Fitting a nanobody to the loops of a bacterial low-complexity protein

A lone aspartate stood out at this site, the only charged residue in a patch of loops otherwise lined with leucines, cysteines and other neutral residues. The target was a bacterial low-complexity protein, possibly one domain of a longer chain, and the binder was a nanobody. All structures and outcomes described here were computed, and none was measured.

Target sequence: MSQNCPGCNLQGVDLGEASLMRANLAGANLSNAKLTRANLKWANLKGANLTGADLSGANLAGADLAGANLERANLTGANLEQTNLRGATIDGAIGLDLEKAIR

Starting nanobody: QVQLQESGGGVVGPGGSLRLACAFSGRTSSLQLLAWFRQTPGEERDFVAAIFVANGFISYGDFVEGRFTITRDNAKNTVNLQMNFLKPEDTADYYCAASTSSQSIHKYDYWGQGTQVTVSS

Here is the predicted structure of the unmutated complex.
Amino acid sequence: MSQNCPGCNLQGVDLGEASLMRANLAGANLSNAKLTRANLKWANLKGANLTGADLSGANLAGADLAGANLERANLTGANLEQTNLRGATIDGAIGLDLEKAIR
Amino acid sequence: QVQLQESGGGVVGPGGSLRLACAFSGRTSSLQLLAWFRQTPGEERDFVAAIFVANGFISYGDFVEGRFTITRDNAKNTVNLQMNFLKPEDTADYYCAASTSSQSIHKYDYWGQGTQVTVSS
Repeated sequence: MSQNCPGCNLQGVDLGEASLMRANLAGANLSNAKLTRANLKWANLKGANLTGADLSGANLAGADLAGANLERANLTGANLEQTNLRGATIDGAIGLDLEKAIR
Repeated sequence: QVQLQESGGGVVGPGGSLRLACAFSGRTSSLQLLAWFRQTPGEERDFVAAIFVANGFISYGDFVEGRFTITRDNAKNTVNLQMNFLKPEDTADYYCAASTSSQSIHKYDYWGQGTQVTVSS
């Protein structure tokens, strides 16, 4: 429905502090988006383009980022507990703490 | 040029519901982002909800917690906010806003005059 937007073009959009829990953003273009402190718990981000996105302080607990592109993304302070990063591209990502993520 | 007029505010008890409406007039075809904000005296405006015109994507503020729903009626040139399970903390002036840009859910070109919502026991 309203937070069901697979493949959406949200490139460069400032979504800071947005509540996106359980949102379906599979395949969305979120390159260079500002997602600072956004709530993305359990969101579906499979195959999403997050290149250069600012995810600092975002809550990604339980989110599915399988196959997502996180190149040069800023993940400083992001909560990655149980985050699925299988197959994700992470070259140049900042602040990525994989200790609690699923690879 | 775009004019916005809110309606539907009022007084309701805790747990109650209200439906706010925002009517747009003027050159509305250029709008890309439609939103609601709220403000209590002495505080900064709080983001409540936004809807992207091009793709229908919706974002809510964290305090909404699933209690509010933003909808758009293209035929009536309105954007509405259904507010359920209202709490005293929801007491505020509610403003609709619109932008010709979709670059930020926090920046808007046009604002309404506001409608008061009061939640009291």

Residues are numbered sequentially along each chain, without an antibody numbering scheme. The aspartate, target D14, hydrogen-bonded with Q103, S104 and I105 in the binder's CDR3 loop, while neighbouring H106 bonded to the backbone of target G16. In CDR2, binder F52, N55 and F57 covered a largely nonpolar surface that included target C5, C8, L10, V13, L15, L20 and L25. Binder Y60, in the framework, paired backbone to backbone with target S19. Each round made one swap in the current lead, the best nanobody up to that point, and was judged against it.

Round 1. The swap was F to R at position 57 in CDR2, where the phenyl ring lay against target C5, L10, L15, L20 and L25. Predicted affinity fell steeply, and the variant could not be placed on the target with confidence. Arginine probably brought a charge into an oily pocket that offered nothing to compensate it.

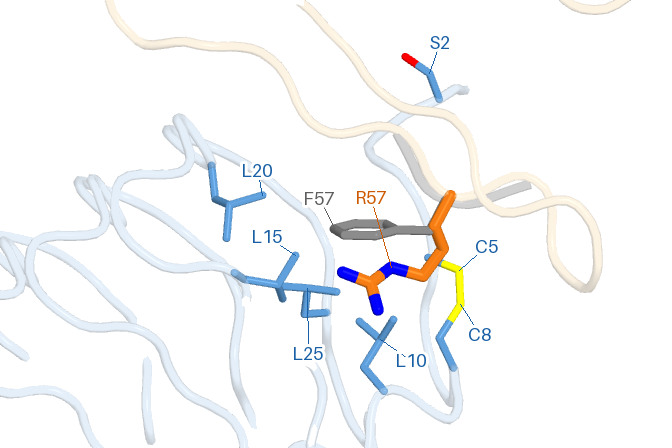
F to R at position 57, laid onto the earlier pose near target C5, L10, L20 and L25, with the old side chain gray, the new one orange and target residues blue. These views use one predicted model apiece and draw its polar contacts as dashes; the description keeps to bonds found in a majority of the models.

Round 2. Next door, G to S at position 56 added a side chain to a residue that only grazed target S2. Predicted affinity was essentially unchanged, and the starting design remained the lead. The serine made no consistent contact with the target, which suggested that this position lay at the margin of the interface.

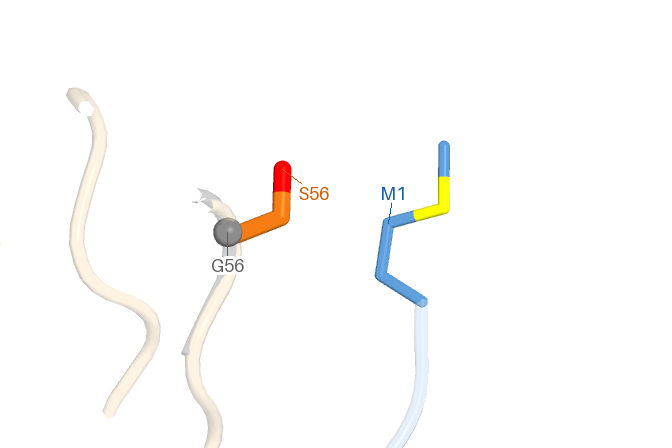
G to S at position 56, shown with target M1.

Round 3. S to G at position 59 removed a CDR2 side chain that brushed target L15, A18 and S19. The swap was predicted to improve binding and was carried forward. Glycine itself made only faint contact with target Q3 and L20, so the benefit may have come from removing a polar hydroxyl from beside the leucines.

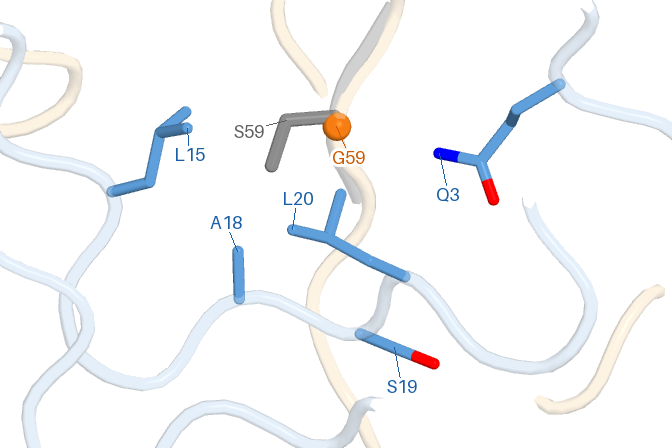
S to G at position 59, with target Q3, L15, A18, S19 and L20.

Round 4. In CDR3, I to M at position 105 replaced a residue that paired its backbone with target D14 and rested its side chain on L15. The result was a large predicted loss. Methionine kept both interactions and also reached target A18, so the contacts did not explain the drop. Its flexible chain may have fitted less snugly than the branched isoleucine.

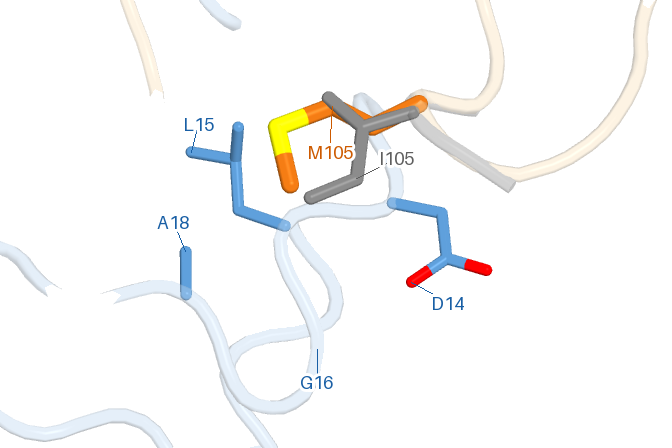
I to M at position 105, with target D14, L15, G16 and A18.

Round 5. I to A at position 58 shortened a CDR2 residue whose backbone was now hydrogen-bonded to target Q3. Predicted affinity rose, and the variant became the current lead. Alanine retained that bond, settled against target S2 and formed a backbone-to-backbone hydrogen bond with it. A smaller side chain probably let the target's N-terminal segment lie closer to the loop.

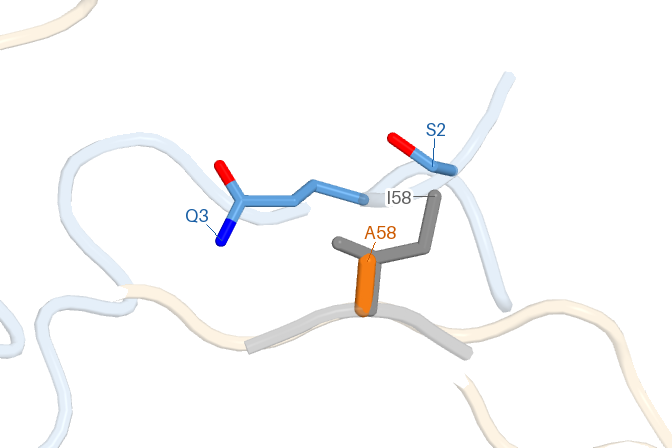
I to A at position 58, with target S2 and Q3.

Round 6. S to A at position 104 took the hydroxyl from a CDR3 serine that touched target D14 and hydrogen-bonded to it. This was predicted to impair binding severely. No reliable binding position emerged. A hydroxyl is a good partner for a carboxylate, and alanine's methyl group presumably could not stand in for it.

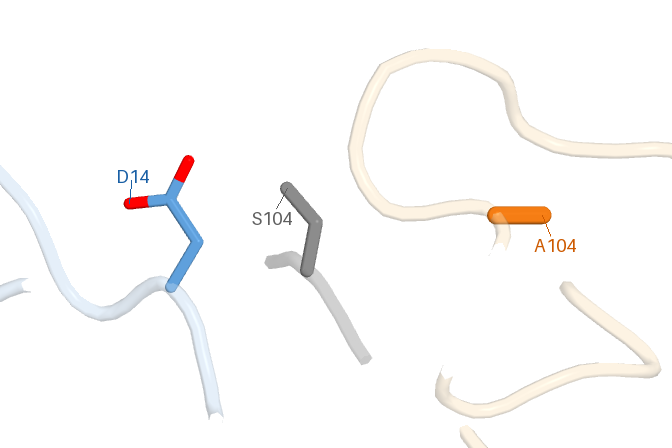
S to A at position 104, overlaid on the earlier pose beside target D14.

Round 7. S to G at position 104 removed the whole side chain from the same contact with target D14. Predicted affinity dropped sharply, and the placement of the nanobody was again uncertain. Alanine and glycine both lack the hydroxyl, making its loss the simplest shared explanation, although glycine may also have loosened the loop.

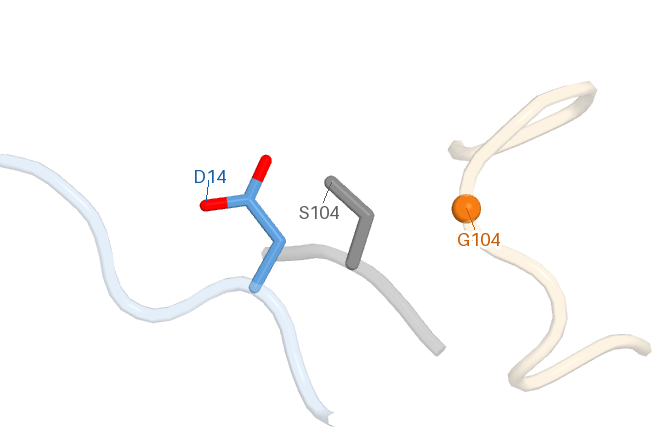
S to G at position 104, overlaid on the earlier pose beside target D14.

Round 8. I to P at position 105 altered both the side chain lying on target L15 and the backbone paired with D14. A heavy predicted loss followed, with no dependable model of the complex. Proline has no amide hydrogen to donate and restricts backbone angles, and either property could have disrupted the pairing.

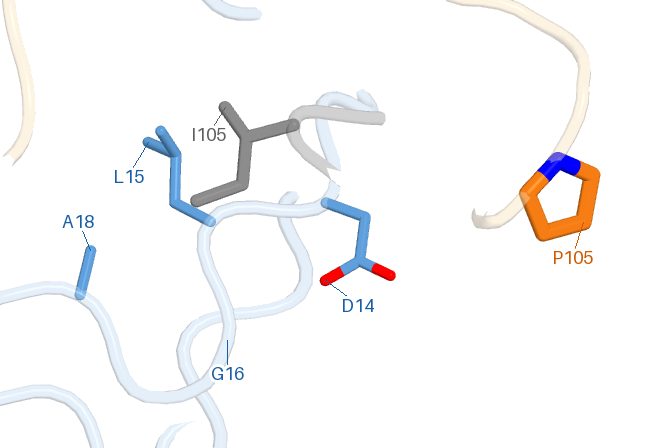
I to P at position 105, set on the earlier pose with target D14, L15, G16 and A18.

Round 9. I to F at position 105 put an aromatic ring where isoleucine met target L15, next to the backbone bond with D14. The swap was predicted to impair binding greatly. Phenylalanine preserved those contacts and added target A18, but binder S104 lost both its hydrogen bond and its packing with D14. The bulkier ring seemed to reach further at its neighbour's expense.

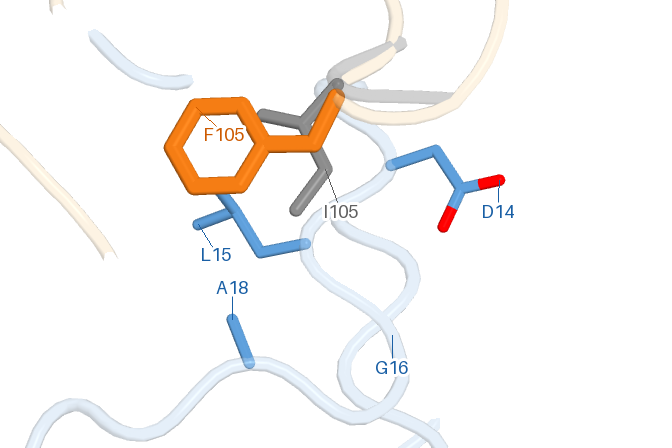
F in place of I at position 105, with target D14, L15, G16 and A18.

Round 10. I to R at position 105 offered a positive charge in place of the residue that contacted target D14 and L15. Predicted affinity plunged, and the complex could not be modelled convincingly. A nearby aspartate might seem to invite arginine, but the bond to D14 ran through the backbone, while the side chain faced a leucine. Taken together, the swaps here suggested a need for isoleucine's compact, nonpolar shape.

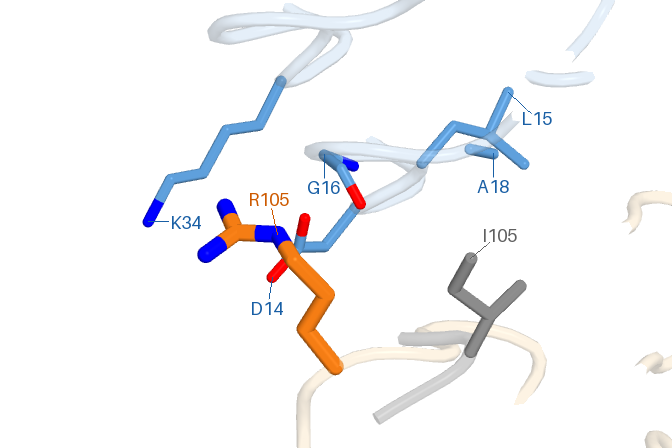
I to R at position 105, set on the earlier pose with target D14, L15, A18 and K34.

Round 11. F to Y at position 57 added a hydroxyl to the ring, which in the current lead lay among target Q3, C5, L10, L20 and L25. This small addition brought a large predicted loss and left the binding position unresolved. The pocket probably had neither room nor a hydrogen-bonding partner for a polar tip.

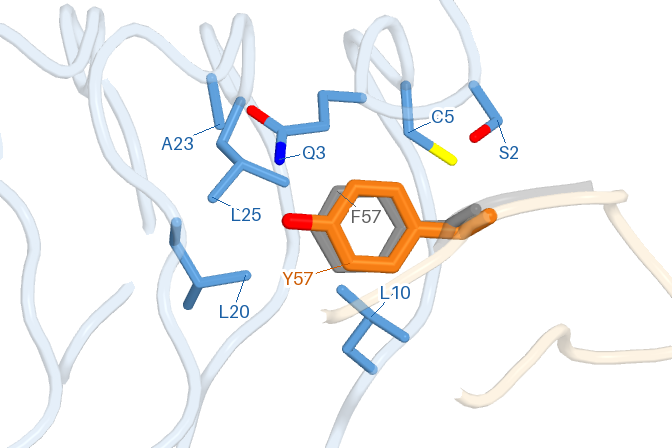
F to Y at position 57, with target Q3, C5, L10, L20 and L25.

Round 12. F to W at position 57 enlarged the ring in that same pocket. Predicted affinity fell a long way. Tryptophan hydrogen-bonded to the backbone of target Q3 and touched L15, but no longer reached L25. Meanwhile binder F52 lost contact with target L15, and binder N55 with target C5 and C8. The indole apparently made room for itself by displacing the rest of CDR2.

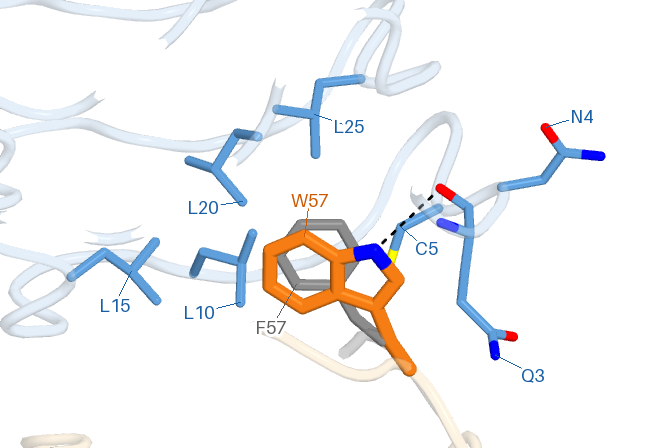
F to W at position 57, with target Q3, C5, L10, L15, L20 and L25.

Round 13. A to Y at position 58 replaced the small residue that nestled against target S2 and used its backbone to bond with S2 and Q3. The swap was predicted to impair binding. Tyrosine made additional contacts with target Q3, including a hydrogen bond to its backbone, but gave up S2. Binder N55 also lost target C5, and binder Y60 lost Q3. As with the original isoleucine, bulk seemed to hinder a close fit.

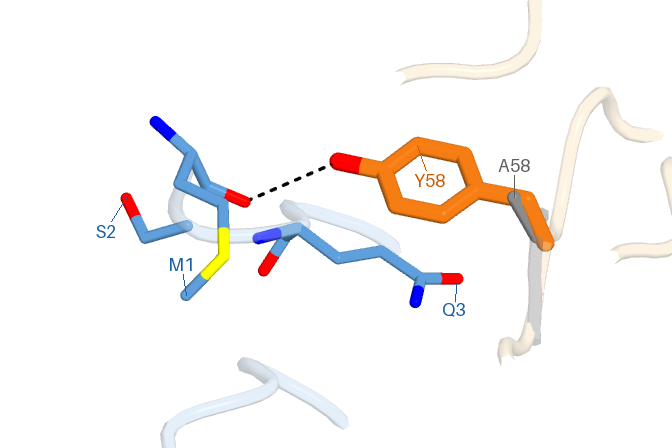
A to Y at position 58, with target M1, S2 and Q3.

Round 14. F to R at position 57 was tried again, now with A58 and G59 beside it in the binder and the ring resting on target Q3, C5, L10, L20 and L25. The predicted loss was again severe, with no trustworthy placement. Smaller neighbours had evidently not made the pocket more hospitable to a long, charged side chain.

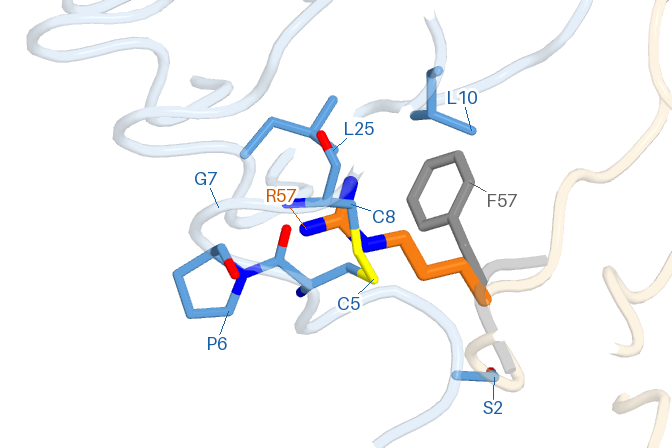
F to R at position 57, superposed on the earlier pose with target C5, C8, L10 and L25.

Round 15. F to I at position 52 exchanged the CDR2 ring spanning target L10, V13 and L15 for a shorter, branched side chain. Predicted affinity declined sharply. Isoleucine only skimmed target L10, and binder A58 stopped packing against target S2. A new hydrogen bond from binder N55 to the backbone of target N9 did not compensate. This patch probably required the ring's reach as well as its nonpolar character.

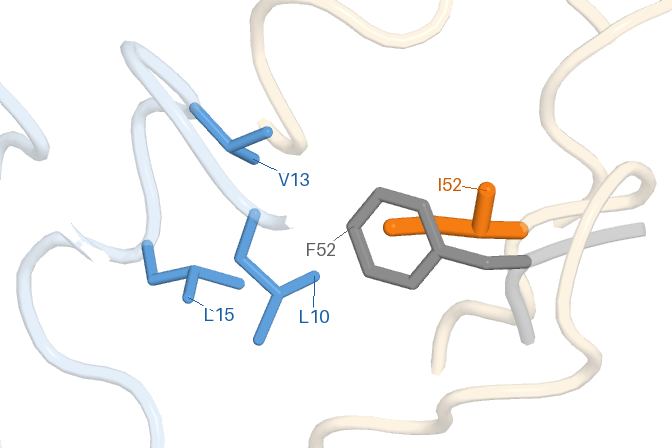
F to I at position 52, with target L10, V13 and L15.

Round 16. F to L at position 57 placed an aliphatic side chain where the ring met target Q3, C5, L10, L20 and L25. The swap gave a predicted gain and was kept. Leucine held on to target C5, L10, L20 and L25, although binder A58 lost its contacts with target S2 and binder Y60 its contact with Q3. The shorter contact list did not account for the gain. The series at this position suggested a tight, nonpolar pocket that leucine filled with less strain.

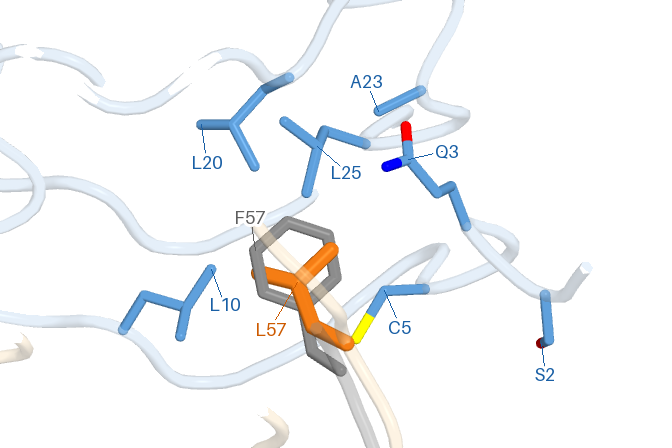
F to L at position 57, with target Q3, C5, L10, L20 and L25.

Round 17. S to M at position 102 lengthened a CDR3 residue that made only glancing contact with target V13. This was predicted to impair binding badly. Methionine merely brushed target N9, L10 and V13. Binder S104 regained its hydrogen bond to target D14, which the current lead lacked, but binder F52 lost target V13 and framework residue D62 lost a hydrogen bond to target N39. The longer chain may have crowded F52 without packing well itself.

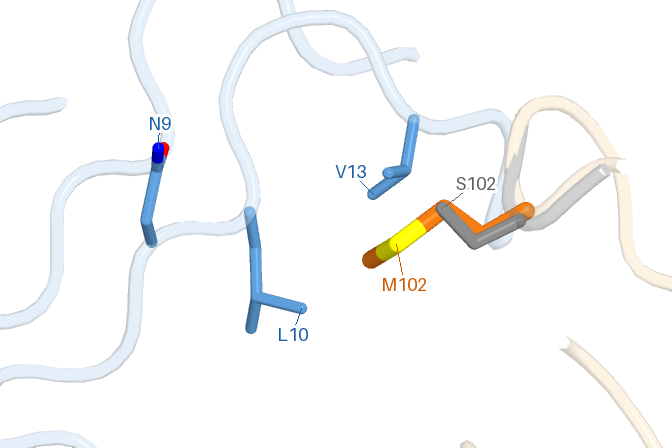
S to M at position 102, with target N9, L10 and V13.

Round 18. G to P at position 59 put a rigid ring where glycine lay just within reach of target S19 and L20. Predicted affinity rose, and this variant took over as the current lead. Proline sat against target L15 and L20. It probably supplied the nonpolar surface that glycine lacked, and it may also have steadied the backbone beside binder Y60.

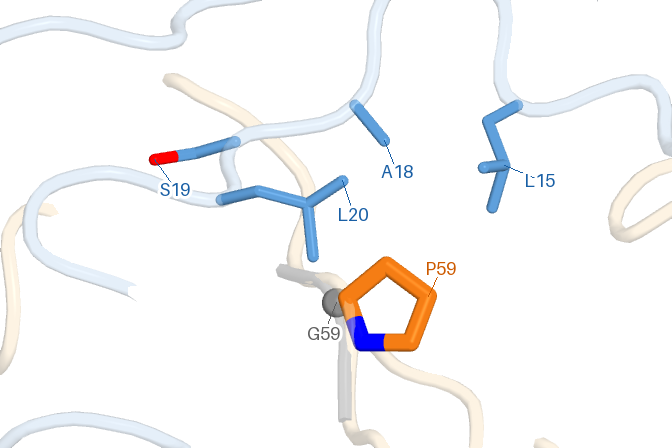
G to P at position 59, with target L15, A18, S19 and L20.

Round 19. P to S at position 59 restored the starting residue in place of the ring touching target L15 and L20. The outcome was a large predicted loss. Serine kept target L20 but lost L15, and renewed packing of binder S104 on target D14 did not offset this. Serine had now trailed both glycine and proline, consistent with a hydroxyl being ill suited to these leucines.

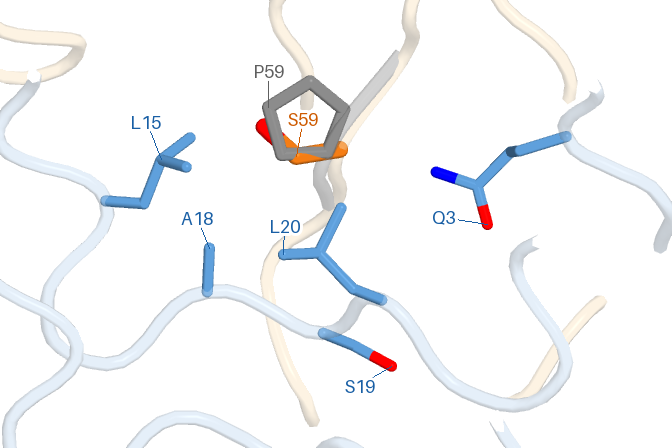
P to S at position 59, with target Q3, L15, A18, S19 and L20.

The best design overall was the lead from round 18. It differed from the start by F to L at position 57, I to A at position 58 and S to P at position 59, the last by way of glycine. Its interface was modelled with confidence, and its predicted affinity was far above that of the starting nanobody.

Final nanobody: QVQLQESGGGVVGPGGSLRLACAFSGRTSSLQLLAWFRQTPGEERDFVAAIFVANGLAPYGDFVEGRFTITRDNAKNTVNLQMNFLKPEDTADYYCAASTSSQSIHKYDYWGQGTQVTVSS

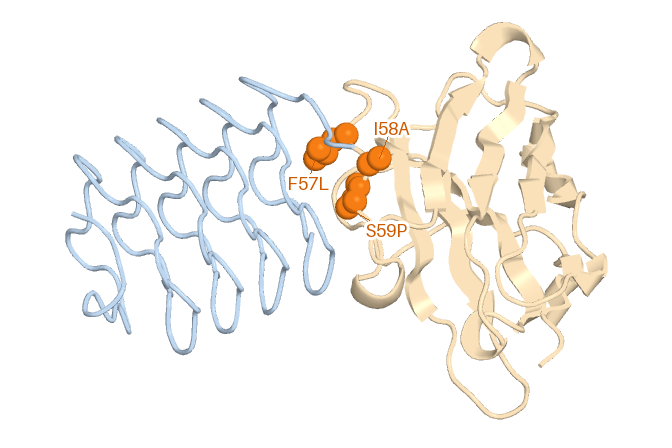
The whole final complex, with the target pale blue, the binder pale orange and the side chains that differ from the start as orange spheres.

For this target, the predictions favored a closely fitted, nonpolar CDR2. Binder position 57 did best with leucine in the pocket formed by target C5, L10, L20 and L25, while position 52 preferred phenylalanine across target L10, V13 and L15. A small alanine suited position 58, whose backbone bonded to target Q3, and proline suited position 59, against target L15 and L20.

In CDR3, the predictions favored isoleucine at 105, resting on target L15, with the backbones of binder Q103 and I105 paired to target D14. Serine was preferred at 102 and 104, although the S104 bond to D14 was absent from the final model, leaving its exact role uncertain. Binder N55 against target C5 and C8, and hydrogen bonds from binder Y60, D62 and H106 to target S19, N39 and G16 respectively, completed the interface but were never varied.

The predictions weighed against charge, a polar tip or a larger ring at binder position 57, bulk at 58 or 102, serine at 59, a shorter side chain at 52, loss of the hydroxyl at 104, and every replacement tried at 105. They favored side chains that fitted their own patch over larger ones that added contacts while disturbing their neighbours.